The target is the ATP pyrophosphatase domain of glutamine-hydrolyzing GMP synthase from Bacillus thuringiensis subsp. konkukian, an enzyme of guanine nucleotide synthesis.

Target sequence: WNMENFIEVELEKIRETVGDKKVLCALSGGVDSSVVAVLIHKAIGDQLTCIFVDHGLLRKGEAEGVMKTFSEGFHMNVIKVDAKERFMNKLKGVEDPEQKRKIIGNEFIYVFDDEASKLEGMDFLAQGTLYTDIVESGTATAQTIKSHHNVGGLPEDMQFKLIEPLNTLFKDEVRVLGSELGIPDEIVWR

The starting binder, a 64-residue design with three helices: QETRAEKRERIIEIFRRIYERRKRSGRLDEKKFVIGRFLALLMLGHFSVEEIEEMLKEFLRRFR

Predicted complex (target, then binder):
């Protein structure tokens, strides 16, 4: 197994799968989301749009680092959603940890609703699913793993596809791939 | 504490509120609605892809 051959094969698979359509990806600042986004960007360029939500709960400087790396460094189309004030206002005066978790989760849903409403023509959603994630869930064996599939049970007018280019990789392979793609060590080896 | 079923129902209720608000305002794009909810649930990290698919199917069955 050779990383350069993997990249070449995966870039071609992504291009054939996506064609001229558009892909949406969430950037979390983690290695998996970073690697899937950079790999897809290398394949399809501006057909990829990434969303990064700055909710104010990240480590100091992390949000700035995400934008510097991916928007400036890789020239990716990254939508930064500044949600710090939204989350702060909803959490003000709340002390119960369980209530905080509910508020945070609820506000994420509203943030992604607002941002999805601004997007046009998105047919693919990218996800950094790994091989270990699939095996641990018990949903498939390696022989049945697909790089993409229709989201199940949706009406025809709502159809979109999930693309999972990393789903044959273990975590250590994702980290090697990230380094090969030029992702900084502070993201790859976190 | 909140059970997994209670969390699922709380989230489906949020989906309903958003859906009805956009429907009333004439700003409902159902494909964007589904993509946004799928993405939000992925980022929350509490549900598998299969669970998210089931939640969205349940929502559409009940409220579309």
């Amino acid at each position: 197994w050779n990383m350069e051959n993997f990249i070449e094969v995966e870039l071609e698979k992504i291009r054939e799968t996506v064609g001229d359509k558009k892909v949406l990806c969430a950037l979390s600042g983690g290695v998996d989301s970073s690697v899937v986004a950079v790999l897809i960007h290398k394949a399809i360029g501006d057909q990829l749009t990434c969303i990064f939500v700055d909710h104010g709960l990240l480590r100091k400087g992390e949000a700035e680092g995400v934008m510097k790396t991916f928007s400036e460094g890789f020239h990716m189309n990254v939508i930064k959603v500044d949600a710090k004030e939204r989350f702060m206002n909803k959490l003000k005066g709340v002390e119960d940890p369980e209530q905080k978790r509910k508020i945070i989760g609820n506000e994420f849903i509203y943030v992604f609703d607002d941002e999805a409403s601004k997007l046009e023509g998105m047919d693919f959603l990218a996800q950094g699913t790994l091989y270990t994630d699939i095996v641990e869930s018990g949903t498939a064996t390696a022989q049945t793993i697909k790089s993409h599939h229709n989201v199940g049970g949706l009406p025809e007018d709502m159809q979109f596809k999930l693309i999972e280019p990393l789903n044959t990789l273990f975590k250590d392979e994702v980290r090697v791939l990230g380094s090969e793609l030029g992702i900084p060590d502070e993201i790859v080896w976190r | 504490q909140e059970t997994r079923a209670e969390k699922r129902e709380r989230i489906i209720e949020i989906f309903r509120r958003i859906y009805e608000r956009r429907k009333r305002s004439g700003r409902l794009d159902e494909k964007k609605f589904v993509i946004g909810r799928f993405l939000a649930l992925l980022m929350l990290g509490h549900f598998s892809v299969e669970e998210i698919e089931e939640m969205l199917k349940e929502f559409l069955r009940r409220f579309r």

The site on the target combines a helix bearing Ile109, Phe112 and Asp113, a hydrophobic patch around Ala26, Leu125 and Phe160, and an acidic rim with Glu120 and Asp123.

Structures and outcomes alike are computational: a prediction, not an assay, decides each verdict. Each candidate carries binder mutations made on the best design so far, the parent, and is compared with it.

Will the target be bound less tightly after Arg22Thr, Ile35Tyr and Arg64Ile?

Prediction: Yes, far less tightly. The parent's arginines pair with target Asp113 and Asp157, and its Ile35 rests against target Met122 and Phe160. The candidate cannot be placed reliably, so lost charges and an oversized tyrosine are only plausible causes. The parent stays.

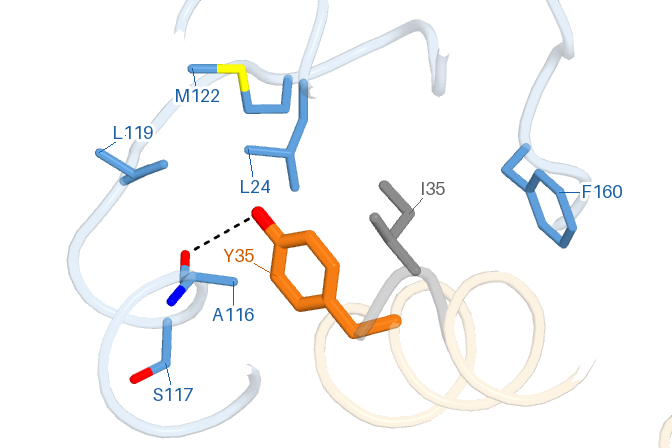
Ile35Tyr near target Met122 and Phe160, with the old side chain gray, the new one orange and target residues blue. These views use one predicted model apiece and draw its polar contacts as dashes; only those that persist from model to model count as bonds in the text.

What's the binding verdict on Lys31Arg, Ile35Leu and Met43Phe?

Prediction: Favorable, with much stronger binding. Arg31 keeps the salt bridge to target Asp123 and adds a hydrogen bond to the backbone of target Met122. Leu35 gains target Leu125, and Phe43 gains target Phe108. Fuller hydrophobic packing and firmer rim anchoring may share the credit. This becomes the parent.

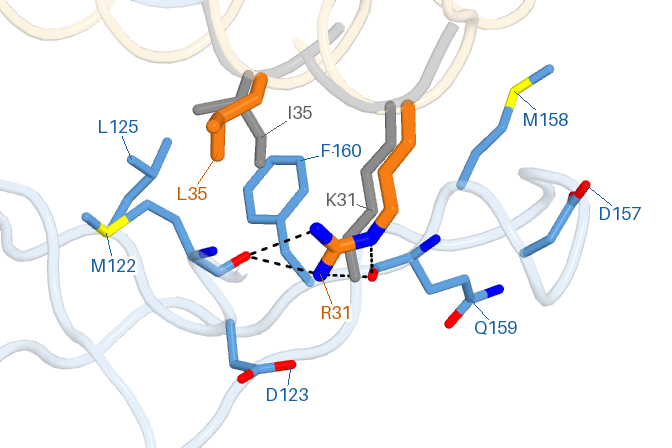
Lys31Arg and Ile35Leu with target Met122, Asp123, Leu125 and Phe160.

Where does Gln1Asn with Leu44Met and Val49Ile belong: stronger binder, weaker binder, or no change?

Prediction: Much weaker binder. Leu44 meets target Gly105, Phe108 and Ile109, whereas methionine keeps only the glycine, suggesting that branched leucine fits better. Ile49 still meets target Leu162, Asn1 makes no lasting contact, and binder Arg31 loses its salt bridge. The parent stays.

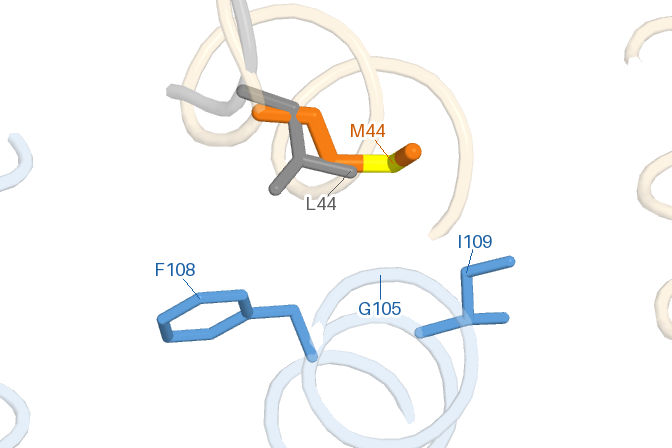
Leu44Met with target Gly105, Phe108 and Ile109.

Will the target be held less tightly after Phe15Val, Glu30Phe and Phe38Tyr?

Prediction: Yes, less tightly. Phe38 lies against target Leu125, Val151 and Phe160, while Tyr38 hydrogen-bonds to the target backbone at Ala26 and Ala126. The binder sits differently, with Val15 reaching target Val151 and Phe30 target Pro155. The new hydroxyl may encourage a poorer arrangement. Nothing is kept.

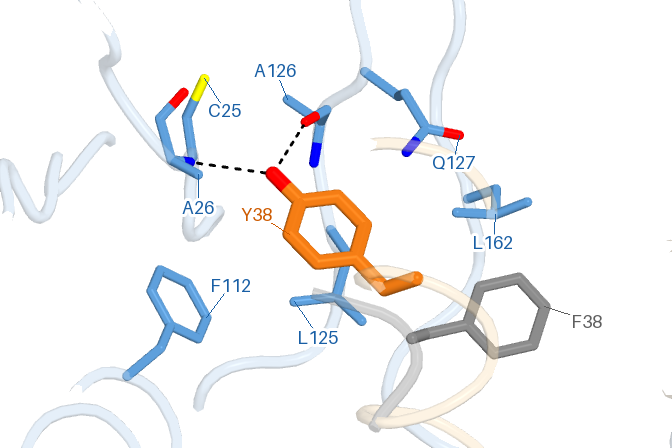
Phe38Tyr with target Ala26, Leu125 and Ala126.

What's the verdict on Phe38Met and Glu53Arg?

Prediction: Favorable, with slightly stronger binding. Met38 retains target Leu125 and Phe160, and Arg53 hydrogen-bonds to the latter's backbone; both positions give up target Val151. Arginine can donate to a backbone carbonyl as glutamate cannot, which may contribute. Both mutations carry forward.

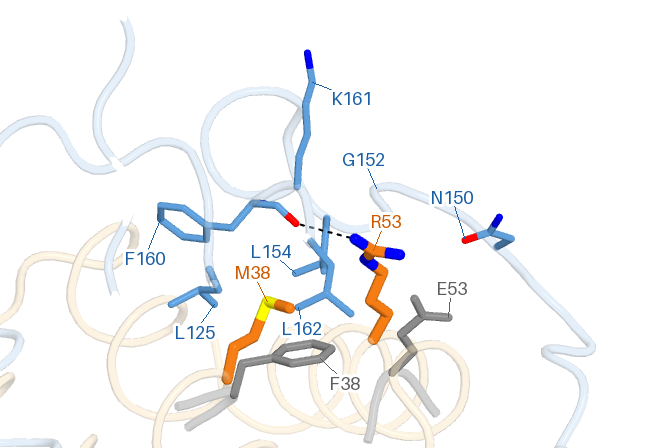
Glu53Arg and Phe38Met with target Leu125 and Phe160.

Stronger binder, weaker binder, or no change: which fits Arg31Lys, Leu35Ile and Phe43His?

Prediction: Weaker binder. Leu35 nestles among target Leu24, Ala116, Met122, Leu125 and Phe160, but isoleucine reaches only the last. Lys31 keeps the salt bridge yet loses the hydrogen bond to target Met122. His43 retains phenylalanine's neighbors, though its polar ring probably suits them less. The parent stands.

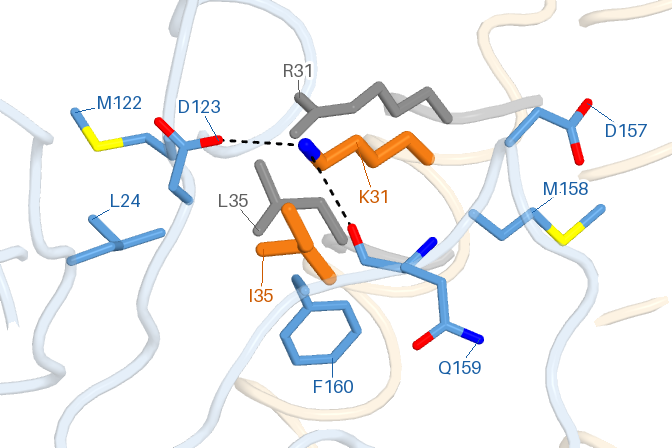
Arg31Lys and Leu35Ile with target Met122, Asp123 and Phe160.

Will binding be looser after Arg22His, Lys32His and Val49Lys?

Prediction: Yes, far looser. In the parent, these positions meet target Asp113, Glu120 and Leu162, respectively. No dependable complex emerges, but mostly neutral histidines would likely weaken the salt bridges, and lysine would bring charge to a hydrophobic contact. All are dropped.

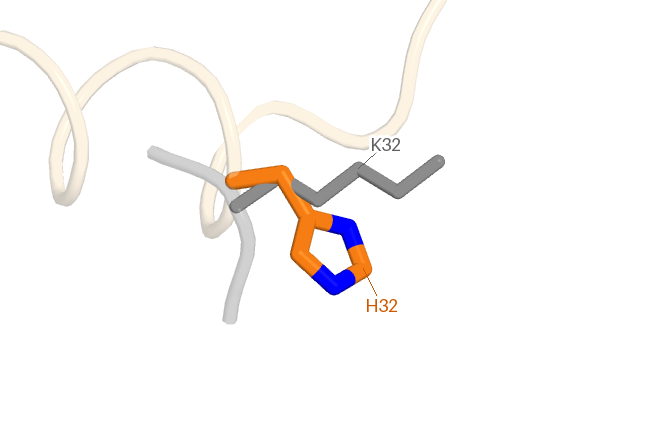
Lys32His, with the old binder overlaid on the new pose and no target residue near enough to draw.

What's the binding verdict on Arg4Leu, Phe43Met and Arg61Lys?

Prediction: Unfavorable, with much weaker binding. The ring that meets target Phe108 and Phe112 is gone, and the binder's placement becomes uncertain. Yet the starting design docks with Met43, and neither arginine steadily touches the target, so contacts don't explain so large a drop. The parent stays.

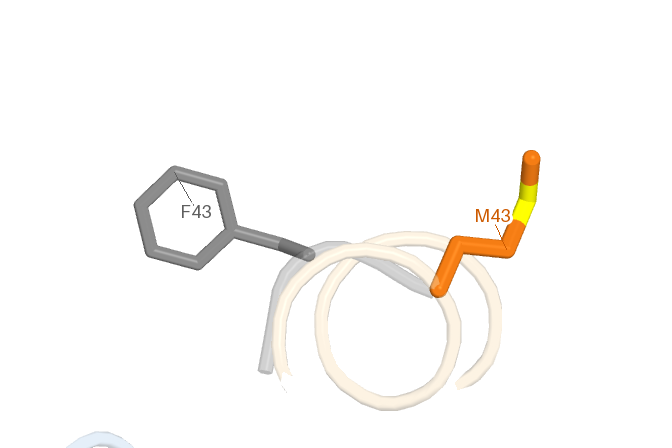
Phe43Met, with the old binder superimposed on the new pose and no target residue in drawing range.

Which bin takes Val49Ile and Glu54Tyr: stronger, weaker, or no change?

Prediction: Much weaker binder. The parent's Val49 touches target Leu162, while its Glu54 has no regular partner. The candidate finds no trustworthy placement and is dropped. Ile49 now features in two large losses, hinting at limited room, though it is never tested alone.

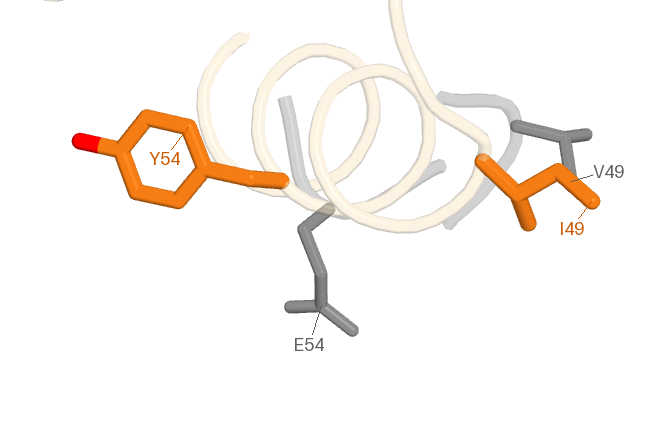
Glu54Tyr and Val49Ile, with the old binder laid over the new pose and no target residue close enough to show.

Will the target be bound less tightly after Gln1His, Lys7Met and Ile14Val?

Prediction: No, more tightly. The smaller Val14 keeps target Asn106, Ile109 and Tyr110, His1 only grazes target Glu98, and Met7 has no steady partner. Binder Arg10 gains a hydrogen bond to the backbone of target Lys102, so the first helix may settle better, although the mutated residues' own contacts explain little. This is the new parent.

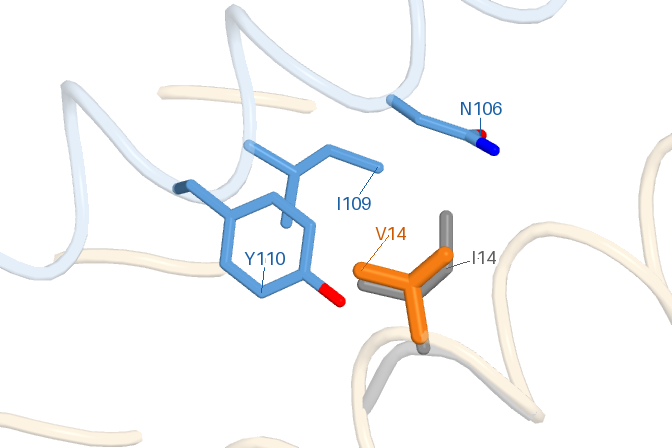
Ile14Val with target Asn106, Ile109 and Tyr110.

What's the verdict on Lys32Asn and Leu60Ala?

Prediction: Indifferent, with no real change. Asn32 gives up the salt bridge to target Glu120 but hydrogen-bonds to the target backbone at Ala116 and Leu119. New bridges from binder Arg21 and Arg22 to target Asp114 may compensate. Position 60 is marginal either way. The parent stays.

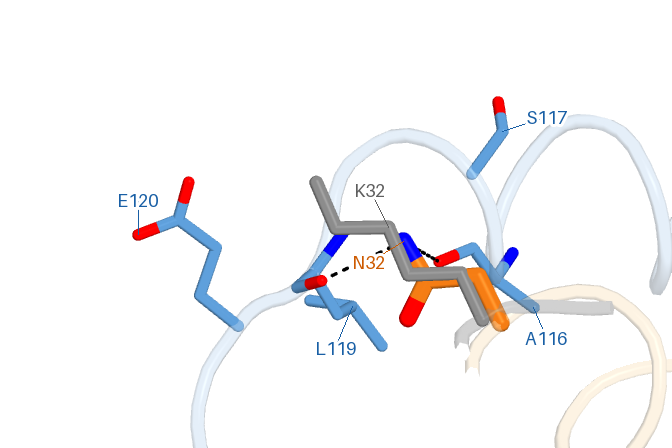
Lys32Asn with target Ala116, Leu119 and Glu120.

Do Ile11Val, Asp29Ser and Leu42Met make a stronger binder, a weaker binder, or no change?

Prediction: No change. Val11 still meets target Ile109, and Met42 keeps target Leu125, Gln127 and Leu162, so similar hydrophobic residues seem acceptable. Position 29 remains unengaged. Binder Phe43 loses its aromatic neighbors without evident net cost. None carries forward.

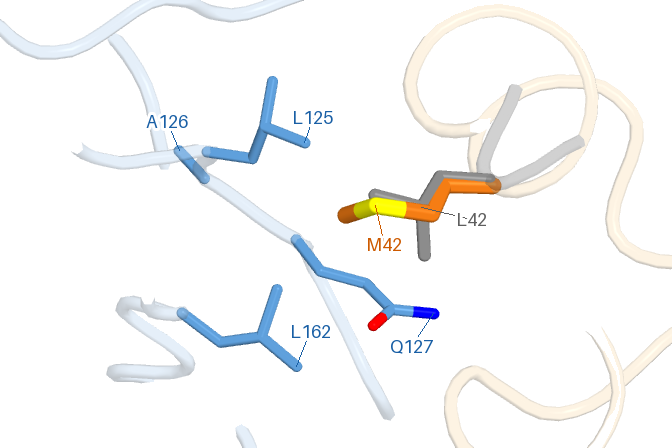
Leu42Met with target Leu125, Gln127 and Leu162.

Will the grip loosen after Gly36Thr, Phe43Trp and Lys57Met?

Prediction: Yes, slightly. Trp43 keeps target Ala26, Phe108 and Phe112 but loses Ser28, and Met57 adds target Leu154. Thr36 settles against target Ala116, which binder Leu35 no longer reaches. Extra bulk on the second helix may disturb its fit. The parent stands.

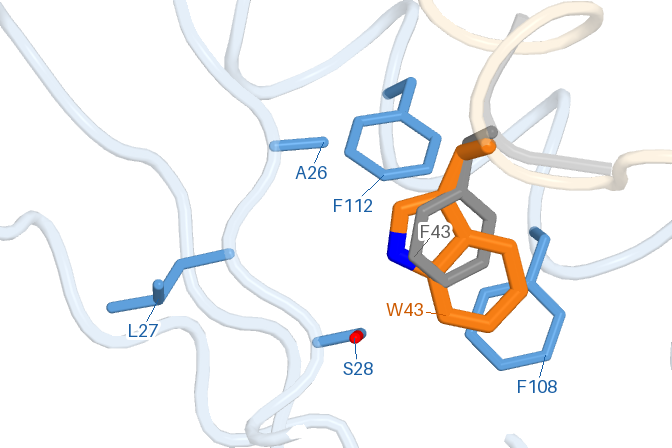
Phe43Trp with target Ala26, Ser28, Phe108 and Phe112.

What's the binding verdict on Glu2Gln and Ile11Phe?

Prediction: Indifferent, with binding about the same. Gln2 stays against target Lys102 but loses a backbone hydrogen bond with target Glu98. Phe11 meets target Ile109 as isoleucine and valine do, suggesting that size matters little here. Neither is kept.

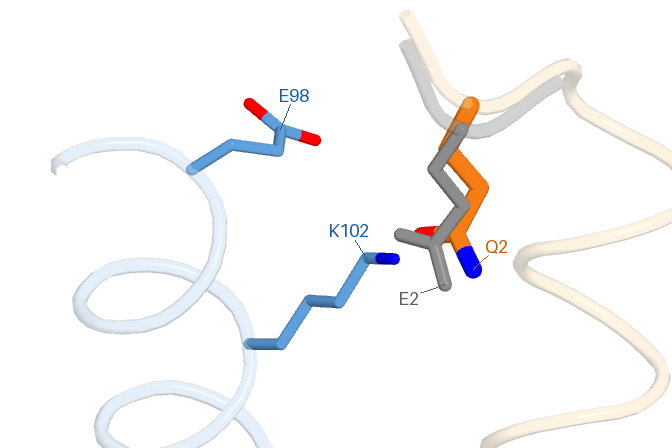
Glu2Gln with target Glu98 and Lys102.

How would you sort Arg21Ile, Arg22Lys and Glu50Gln: stronger, weaker, or no change?

Prediction: No change. Lys22 preserves the salt bridge to target Asp113, so positive charge may be what counts. Ile21 loses only a glancing contact with target Tyr110, and Gln50 trades a hydrogen bond with target Ser147 for contact with target Thr141. The parent stays.

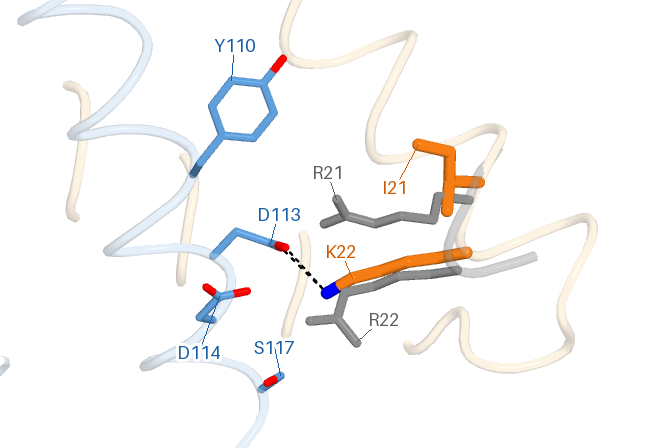
Arg22Lys and Arg21Ile with target Tyr110 and Asp113.

Will the target be bound less tightly after Arg16Lys, Asp29Ser and Lys57Ala?

Prediction: No, about equally tightly. Positions 16 and 29 lack steady contacts before and after. Ala57 keeps target Gly153 and adds Leu154, so lysine's long, charged side chain appears dispensable beside this loop. The parent is retained.

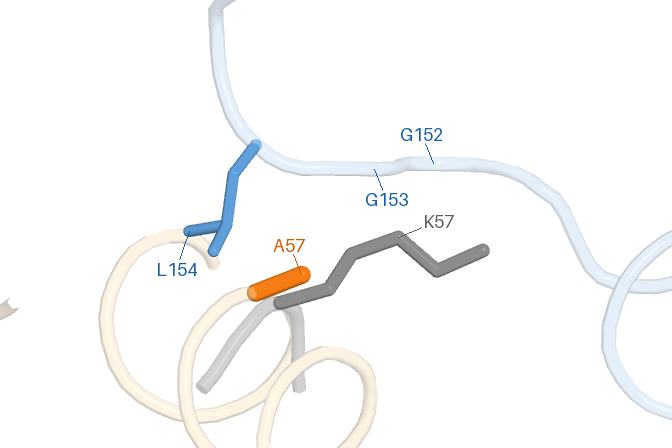
Lys57Ala with target Gly153 and Leu154.

What's the verdict on Leu35Val and Arg37His?

Prediction: Indifferent, with no real change. Val35 keeps only target Leu125 and Phe160, and His37 touches target Asp113 without the former salt bridge. Binder Arg22 gains links to target Asp114 and Ser117, perhaps offsetting those losses. The parent stays.

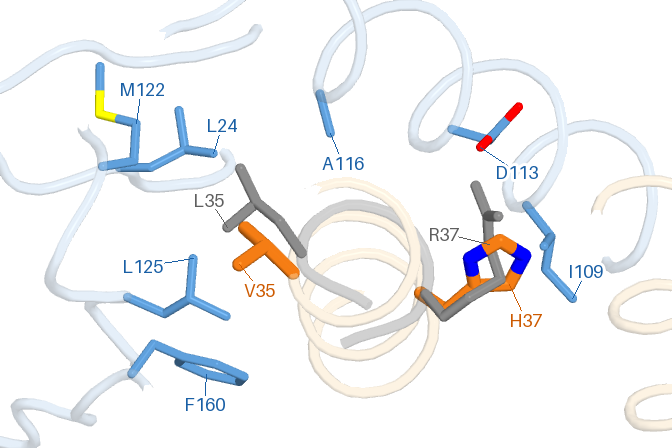
Leu35Val and Arg37His with target Asp113, Leu125 and Phe160.

The best design overall, predicted to bind far more strongly than the start, carries Gln1His, Lys7Met, Ile14Val, Lys31Arg, Ile35Leu, Phe38Met, Met43Phe and Glu53Arg.

Final sequence: HETRAEMRERIIEVFRRIYERRKRSGRLDERKFVLGRMLALLFLGHFSVEEIREMLKEFLRRFR

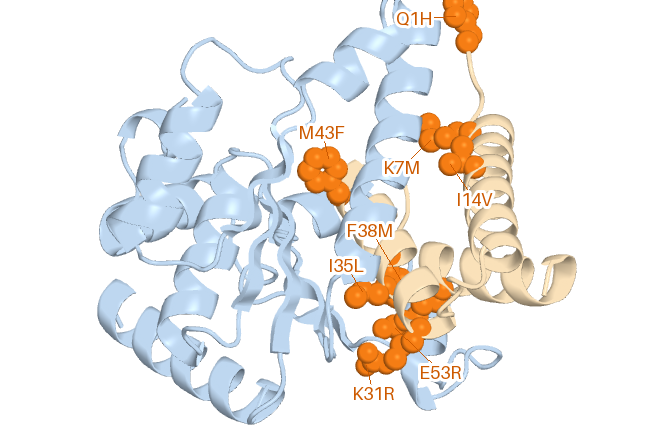
The final complex, with the target pale blue, the binder pale orange and side chains that differ from the start as orange spheres.

What, then, does this target want? The predictions favor a hydrophobic face on the binder's second helix. Leu35, Met38, Leu39 and Leu42 cover the patch around target Leu125, while Phe43 and Leu44 lie by target Phe108. On the first helix, nonpolar residues at 11 and 14 cover target Ile109, with some freedom of size.

Around that core, they favor Arg31 facing target Asp123, a positive charge at binder position 22 facing target Asp113, and hydrogen-bond donors at 32 and 53 for the target's backbone. The salt bridges from binder positions 32 and 37 appear replaceable.

They disfavor candidates with tyrosine at binder position 35 or 38, a replacement for Phe43, methionine at 44, a larger or charged residue at 49, or no charge at 22. Because the mutations always come in groups, each of these preferences remains an inference.